The binder covers a patch of β-strands, their connecting loops and the edge of a helix on the target, a putative pterin-4-alpha-carbinolamine dehydratase from an unclassified Limnohabitans.

Target sequence: MSNDLLSTDQVEDCLKNLHQWTCNFSDLYISKVWRFESYQTAIAMLVKVSELADRQNHHPEITSSYTQVRIKLWTHDAQGLTRKDFELAKAIDQLVEQEFLPTK

The starting binder is a 120-residue nanobody: EVQLVESGGGLVQPGGSLRLSCTTSTSLFSIDSTGWYRQAPGKQRELVASISRGGKTNYADSMKGRFTISRDNARNTVFLEMNNLTTEDTAVYYCNAYLEILFDPDVHYWGQGTQVTVSS

Structure prediction before any mutation:
Amino acid sequence: MSNDLLSTDQVEDCLKNLHQWTCNFSDLYISKVWRFESYQTAIAMLVKVSELADRQNHHPEITSSYTQVRIKLWTHDAQGLTRKDFELAKAIDQLVEQEFLPTK
Amino acid sequence: EVQLVESGGGLVQPGGSLRLSCTTSTSLFSIDSTGWYRQAPGKQRELVASISRGGKTNYADSMKGRFTISRDNARNTVFLEMNNLTTEDTAVYYCNAYLEILFDPDVHYWGQGTQVTVSS
């Protein structure tokens, strides 16, 4: 099942394939922060992330303030990290790289 | 800023046990996650075990059943009990504190490490 909880070793391997995501190994989530050039850019990024989330049927926790956005990912039903979390994280990194210019 | 001091490393025979201690400079309640990592010669650093602010624990697959993480919040100390040690457990063991910082990259703080050597 794609919703299977990843082992700690599997999480470490998946993290190697991401850019600047961090992991809380105790509470089992990954997170990343971006800072954009403007409020409108940050909101546009959130809209695009929402579209990715709907396509993957997997939705992050998003916290935003002005030009700054934090995204946290975990799989609620698994109470931890699954491959869905890393698939969405990778898609978000690609989205930002291709379409946005963060000023972190 | 969190300072971490490890102790309890040393030389032990295969099949033996050790208990590592890590004292933090701040309350464990102010740290989101504390834990132990290790690095053997020529290998990458890897997670051994971690414990959250609320007491939830996690272990690397190969350590389950042999290693136990615990803490004493009153003394700001985190422990790693290591049992049934083998030569493959030989490494420098590092204490780690993970802090979530809103809108900045999260921060890891590291101790200087304590050597564990398993040999006959």
């Amino acid at each position: 099942m794609s919703n299977d909880l990843l082992s700690t070793d599997q999480v470490e391997d998946c993290l190697k394939n991401l850019h600047q995501w961090t992991c809380n190994f105790s509470d089992l989530y990954i997170s990343k922060v971006w800072r954009f050039e403007s409020y409108q850019t940050a909101i546009a990024m959130l809209v695009k992330v929402s579209e990715l989330a709907d396509r993957q049927n997997h939705h992050p926790e998003i916290t935003s303030s002005y030009t700054q956005v934090r995204i946290k990912l975990w799989t609620h039903d698994a109470q931890g990290l699954t491959r869905k979390d890393f698939e969405l994280a990778k898609a978000i990194d690609q989205l930002v790289e291709q379409e946005f210019l963060p000023t972190k | 800023e969190v300072q971490l001091v490890e102790s309890g490393g040393g030389l032990v025979q295969p099949g033996g046990s050790l208990r590592l201690s890590c004292t933090t400079s701040t309350s464990l309640f102010s740290i989101d996650s504390t834990g132990w990592y290790r690095q053997a010669p020529g290998k990458q650093r890897e997670l051994v075990a971690s414990i959250s602010r609320g007491g939830k624990t996690n272990y690397a697959d190969s350590m389950k059943g042999r290693f136990t993480i615990s803490r004493d919040n009153a003394r700001n100390t985190v422990f790693l009990e290591m049992n049934n040690l083998t030569t493959e457990d030989t490494a420098v063991y590092y204490c780690n504190a993970y802090l979530e910082i809103l809108f900045d990259p999260d921060v890891h703080y590291w101790g200087q490490g304590t050597q564990v050597t398993v040999s006959s």

All structures and binding effects here are computed, not measured. Numbering is sequential along each chain and follows no antibody scheme.

At the outset, the binder's CDR3 lies across target strand residues T22, S31, R70 and K72, while CDR1 and CDR2 meet the target loop at F25 and S26. Its framework reaches the helix around target T8. Each variant makes substitutions in the baseline, the best binder design so far, and is compared with it.

## Variant 1: L102P/D104G

In CDR3, L102 grazes target T63 and R70, and the D104 backbone hydrogen-bonds to R70. Would dropping L102P/D104G mean missing a better binder?

Result: Yes, it is predicted to bind better and becomes the baseline. Both new residues make backbone hydrogen bonds to target Q68, although binder E100 and F103 lose some packing. Rigid proline and flexible glycine may reshape the loop together, but their contributions cannot be separated.

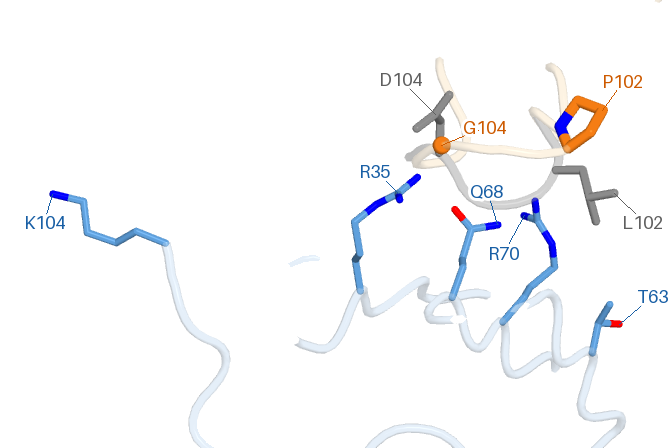
L102P/D104G near target T63, Q68 and R70, with old side chains gray, new ones orange and target residues blue. Dashes in these pictures mark polar contacts in a single prediction; the discussion ignores those that don't recur across predictions.

## Variant 2: S52L/G104R

S52 in CDR2 rests against target S26 and bonds to it through its backbone, while the binder's G104 backbone bonds to target Q68. What affinity change is expected for S52L/G104R?

Result: A large decrease, so the baseline stands. No reliable bound arrangement emerges. Leucine may crowd the target loop, or arginine may disfavor a turn that glycine allows, or both.

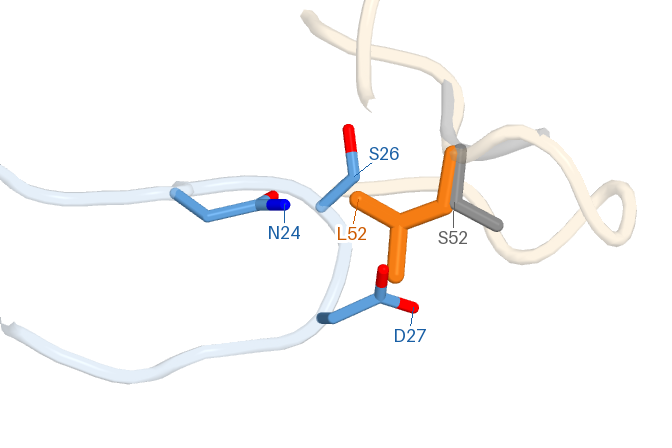
S52L laid onto the earlier design's pose, beside target N24, S26 and D27.

## Variant 3: Y98F

Y98 in CDR3 hydrogen-bonds to target T22 and lies against C23 and N24. In which direction, if any, does Y98F move predicted binding?

Result: Neither way appreciably, and the baseline stays. Phenylalanine keeps the contact with target N24 but loses those with T22 and C23, suggesting that the tyrosine hydroxyl adds little.

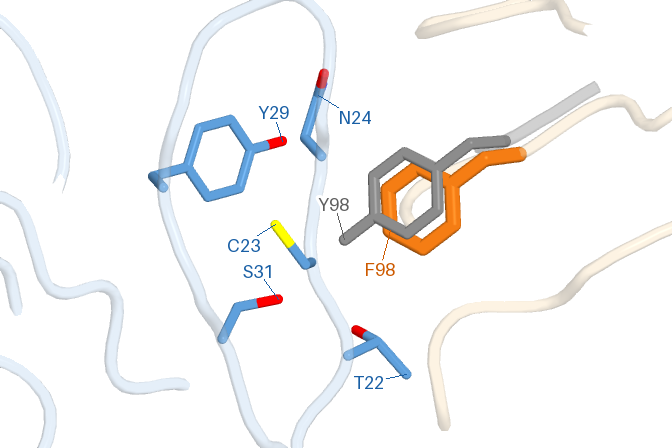
Y98F beside target T22, C23 and N24.

## Variant 4: N58T

N58 in CDR2 hydrogen-bonds to target T8 and the backbone of target F25. Is binding preserved with N58T?

Result: No, predicted binding is reduced, and N58 stays. Threonine keeps the bond to target F25 and packs against that residue, but the T8 bond disappears, as does one from binder S50 to F25. The shorter side chain probably cannot bridge helix and loop.

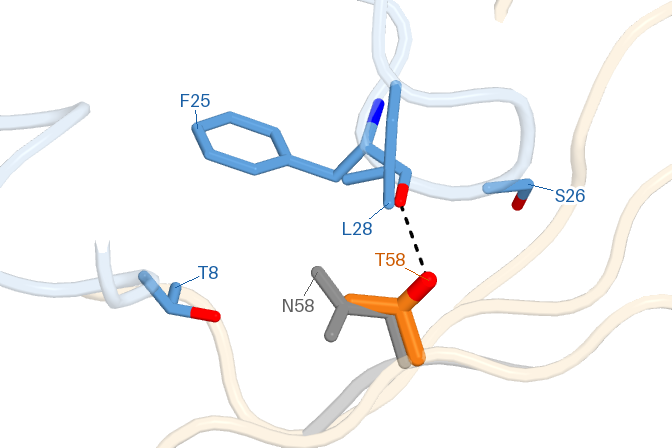
N58T with target T8, F25, S26 and L28.

## Variant 5: S52N

Binder S52 meets target S26 through packing and a backbone hydrogen bond. Would leaving out S52N mean overlooking a better binder?

Result: No, its modelled binding is about the same, and it is not carried forward. Asparagine retains both contacts and adds a hydrogen bond to target D27. That bond may only repay the cost of displacing water.

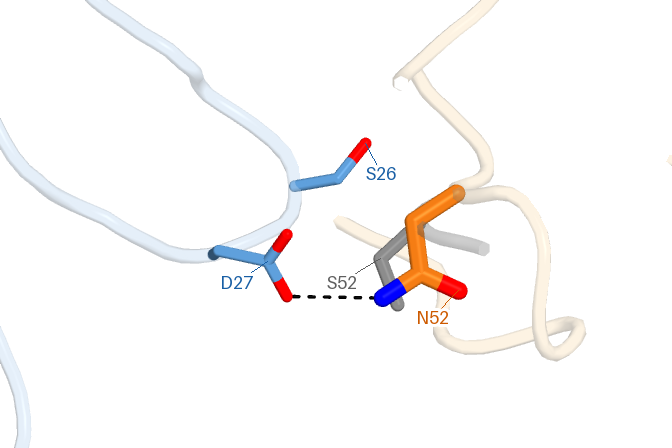
S52N next to target S26 and D27.

## Variant 6: F103W

F103 in CDR3 makes only glancing contact with target S65 and Q68. How is affinity expected to change with F103W?

Result: Hardly at all, so F103 remains. Tryptophan leans on target S65 and makes a backbone hydrogen bond to target R35, while binder S50 loses a bond to the target S26 backbone. The gains and the loss may offset each other.

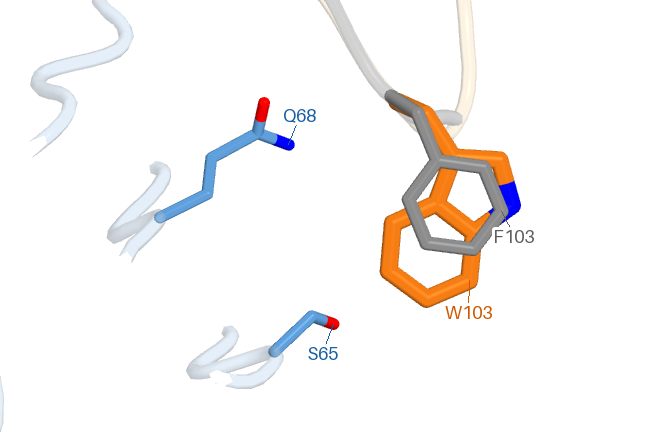
F103W near target S65 and Q68.

## Variant 7: Y98N

Binder Y98 still bonds to target T22 and rests on C23 and N24. Which way, if at all, does Y98N shift predicted binding?

Result: Sharply upward, making this the baseline. Asparagine sits against target N24 and hydrogen-bonds to N24, S26 and the F25 backbone. The nanobody also shifts: its S33 switches from target S26 to N24, its T34 and G35 backbones bond to S26, and its L47 leaves target T8 and E12. A compact amide, able to donate and accept hydrogen bonds, probably lets this polar target loop settle closer than an aromatic ring does.

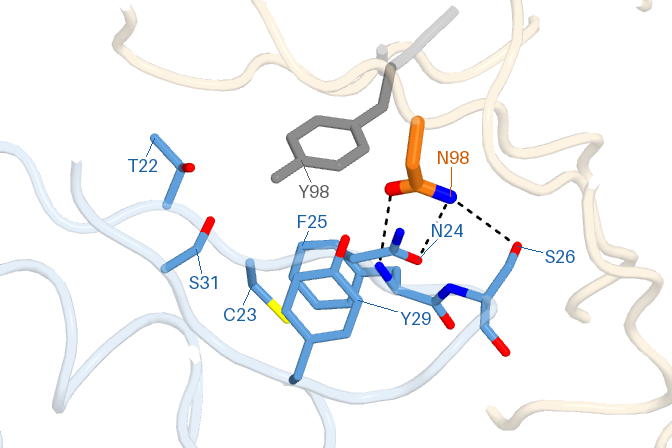
Y98N among target T22, C23, N24, F25 and S26.

## Variant 8: I101R

I101 in CDR3 hydrogen-bonds to target R70 through its backbone. Does I101R preserve binding?

Result: Yes, predicted binding is essentially preserved, and the baseline keeps I101. Arginine makes the same backbone bond, suggesting that the side chain matters little here.

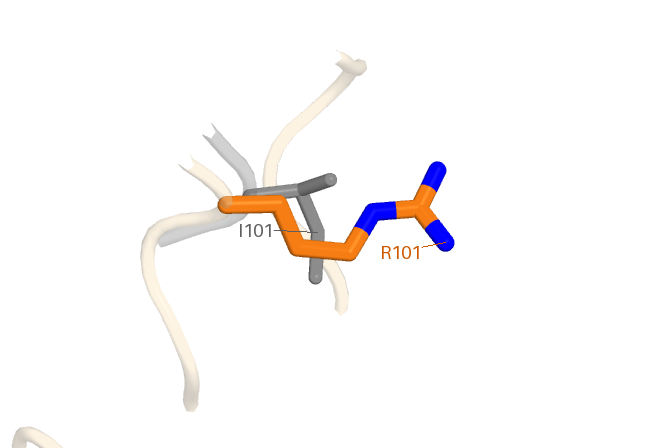
I101R, with no target residue close enough to be drawn.

## Variant 9: F103G

In the current baseline, binder F103 lies against target R35. Would discarding F103G mean losing a better binder?

Result: No, predicted binding falls steeply, and the variant is set aside. It cannot be placed on the target with confidence. Glycine removes the ring and, next to binder G104, may leave CDR3 too floppy. Tryptophan, tolerated earlier, does neither.

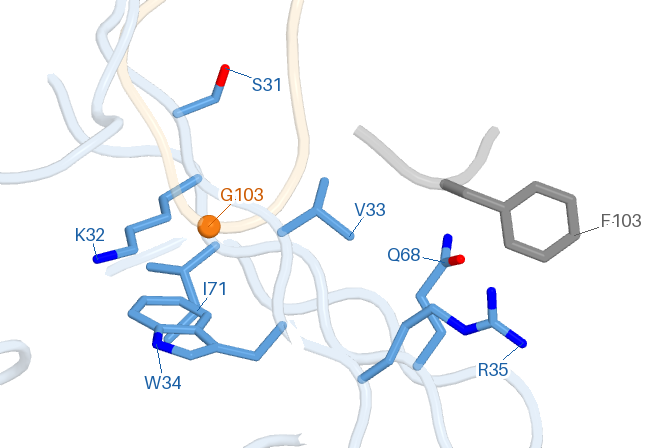
F103G laid onto the earlier design's pose, near target V33, R35 and Q68.

## Variant 10: N96P/I101T

N96 in CDR3 touches target F25 and hydrogen-bonds to both the side chain and backbone of target S26. The binder's I101 backbone bonds to target R70. What is the expected affinity change for N96P/I101T?

Result: A large drop, leaving the baseline unchanged. No convincing complex is predicted. Proline is the likelier cause, since it removes the side-chain amide and backbone NH, whereas position 101 tolerates arginine. Neither substitution is tested alone, however.

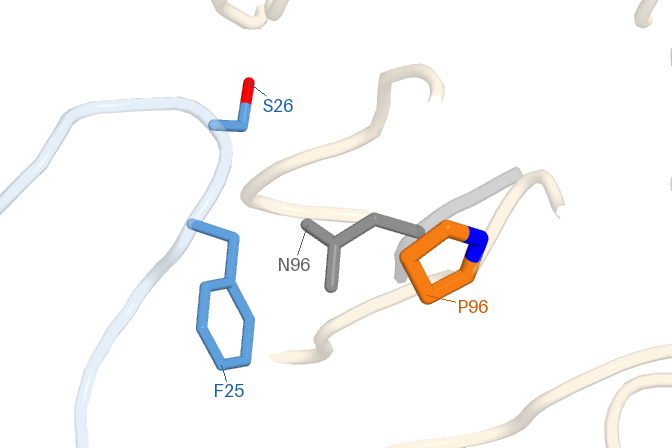
N96P beside target F25 and S26.

## Variant 11: N98T

Binder N98 hydrogen-bonds to target N24, S26 and the F25 backbone. What direction, if any, does predicted binding take with N98T?

Result: Steeply downward, so N98 stays. The binder's placement becomes uncertain. Threonine is also small and polar, but its branched shape and single hydroxyl probably cannot reproduce the amide's bonds.

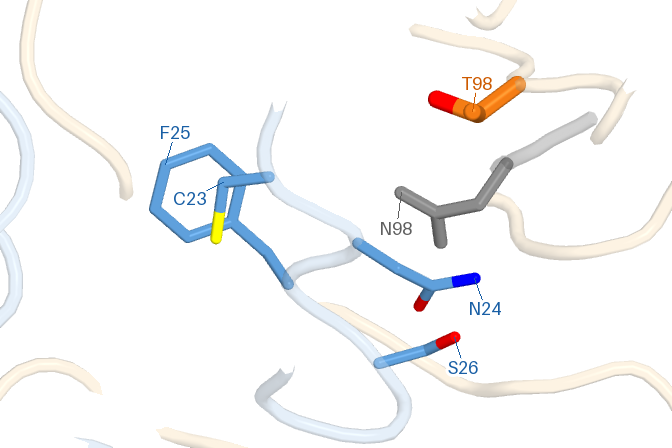
N98T with target C23, N24, F25 and S26.

## Variant 12: P105Y

P105 in CDR3 only brushes target Q20 and T22. Is binding maintained with P105Y?

Result: No, it is predicted to be much weaker, and P105 is retained. No dependable pose is found, and proline's light contacts do not explain so large a loss. It may hold CDR3 in shape, or tyrosine may be too bulky to fit.

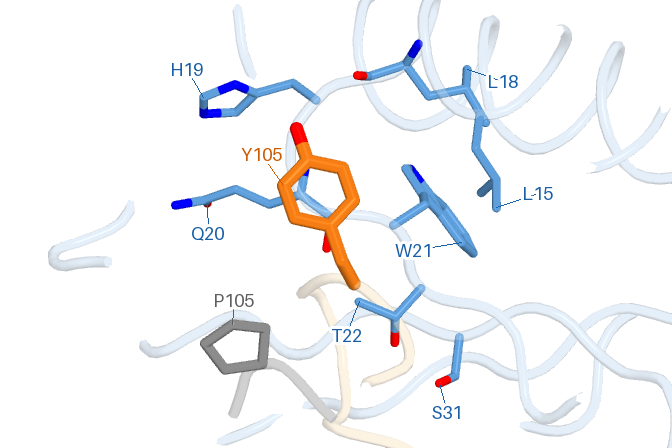
P105Y laid onto the earlier design's pose, near target Q20, W21 and T22.

## Variant 13: N58R

In the current pose, binder N58 has no steady partner on the target. Would skipping N58R mean passing over a better binder?

Result: Yes, it is computed to bind better and becomes the baseline. Arginine hydrogen-bonds to the backbones of target D27 and Q79 and lies against L28. Its length probably reaches partners that shorter side chains miss, though threonine is tried only in the earlier pose.

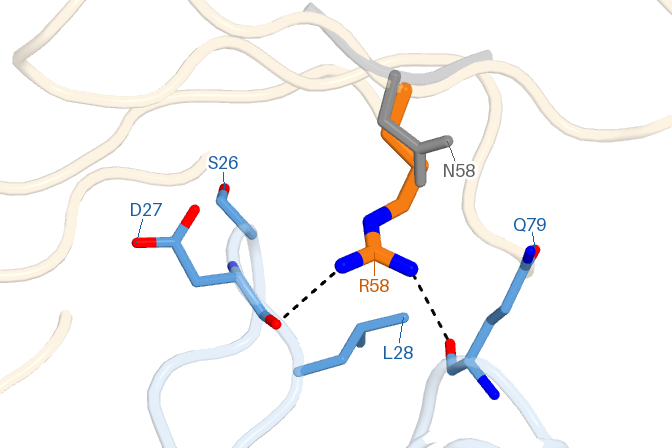
N58R near target D27, L28 and Q79.

## Variant 14: S33H/N96Y

S33 in CDR1 hydrogen-bonds to target N24, while binder N96 touches target F25 and bonds to S26. What should happen to affinity with S33H/N96Y?

Result: A large decrease is predicted, and the baseline holds. The modelled complex is too uncertain to show new contacts. Both substitutions put rings where small polar residues meet the target loop, so crowding by either is plausible.

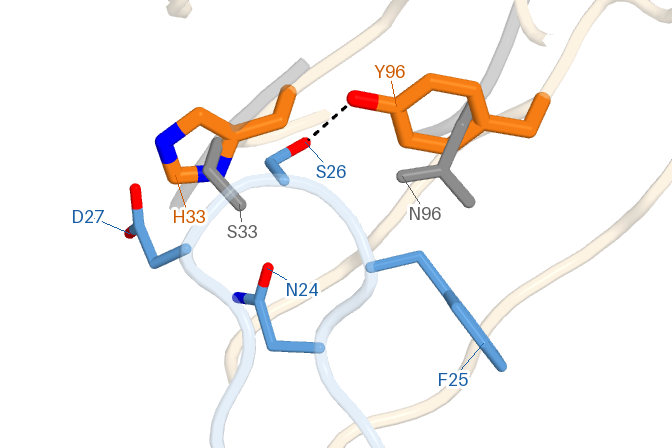
S33H/N96Y around target N24, F25, S26 and D27.

## Variant 15: S50I

S50 in CDR2 nestles against target S26 and hydrogen-bonds to its backbone. Does S50I move predicted binding up, down or neither?

Result: Far down, so S50 is kept. The variant has no trustworthy pose. Isoleucine removes the hydroxyl and adds branched bulk. Because F103W loses the same bond without evident cost in the earlier pose, crowding may be the larger problem.

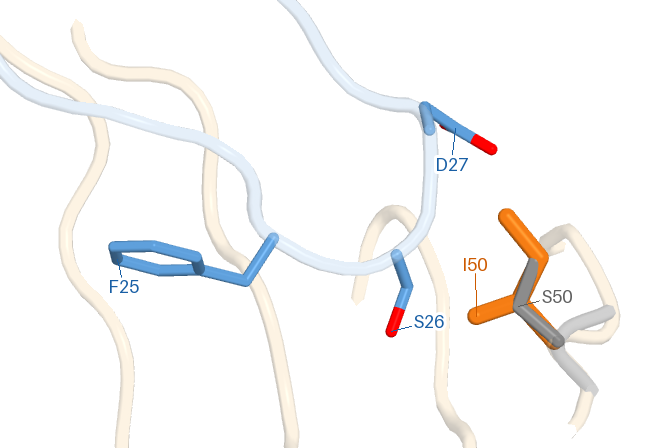
S50I laid onto the earlier design's pose, beside target F25, S26 and D27.

## Variant 16: N98Y

Binder N98 bonds to target N24, F25 and S26. Is binding preserved when N98Y restores the starting residue, now alongside binder R58?

Result: No, predicted binding is greatly reduced, and N98 stays. Tyrosine rests on target C23 and N24, and the pose shifts. Binder S33 returns to target S26, binder L47 regains target T8, and binder T34 and G35 lose their bonds to S26. This reversal supports the idea that position 98 governs how the nanobody sits.

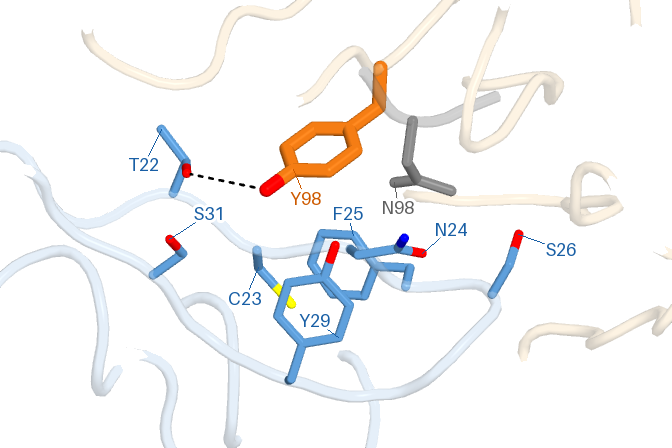
N98Y among target T22, C23, N24, F25 and S26.

## Which design comes out best?

Variant 13, which carries N58R/Y98N/L102P/D104G relative to the start, is predicted to bind far better than the starting nanobody, and its interface is modelled with confidence.

Final sequence: EVQLVESGGGLVQPGGSLRLSCTTSTSLFSIDSTGWYRQAPGKQRELVASISRGGKTRYADSMKGRFTISRDNARNTVFLEMNNLTTEDTAVYYCNANLEIPFGPDVHYWGQGTQVTVSS

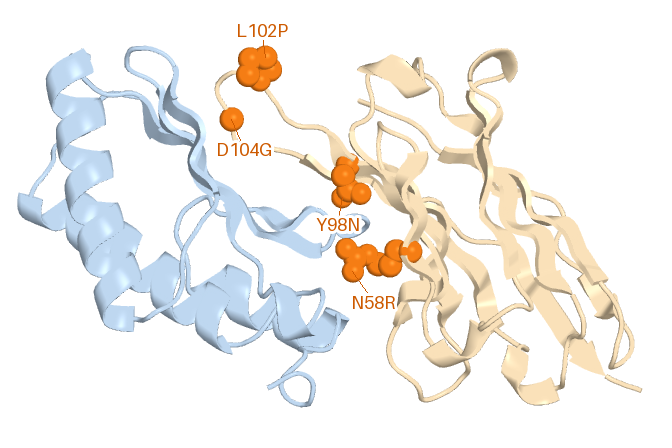
The whole final complex, with the target pale blue, the binder pale orange and the side chains that differ from the start as orange spheres.

## What does this target want from a binder?

The predictions favor small polar residues around target N24 to D27. Asparagine at binder position 98 has the clearest support. Binder S33, S50, S52 and N96 and the T34 and G35 backbones complete the hydrogen-bond network, while binder Y37, H108 and W110 pack around target F25. In this pose, a long arginine at binder position 58 extends the interface to target L28 and Q79.

Along the strands, the favored design pairs acidic binder E100 with target R70 and K72, and binder D106 with R70, though neither acid is varied. Between them, the predictions favor P102 and G104 together, an aromatic residue at 103 and proline at 105. Binder position 101 appears to contribute mainly its backbone.

The predictions argue against tyrosine or threonine at binder position 98, isoleucine at 50, glycine at 103 and tyrosine at 105. Bulky residues at 33, 52, 96 or 104 and proline at 96 are also suspect, although that evidence comes only from paired substitutions.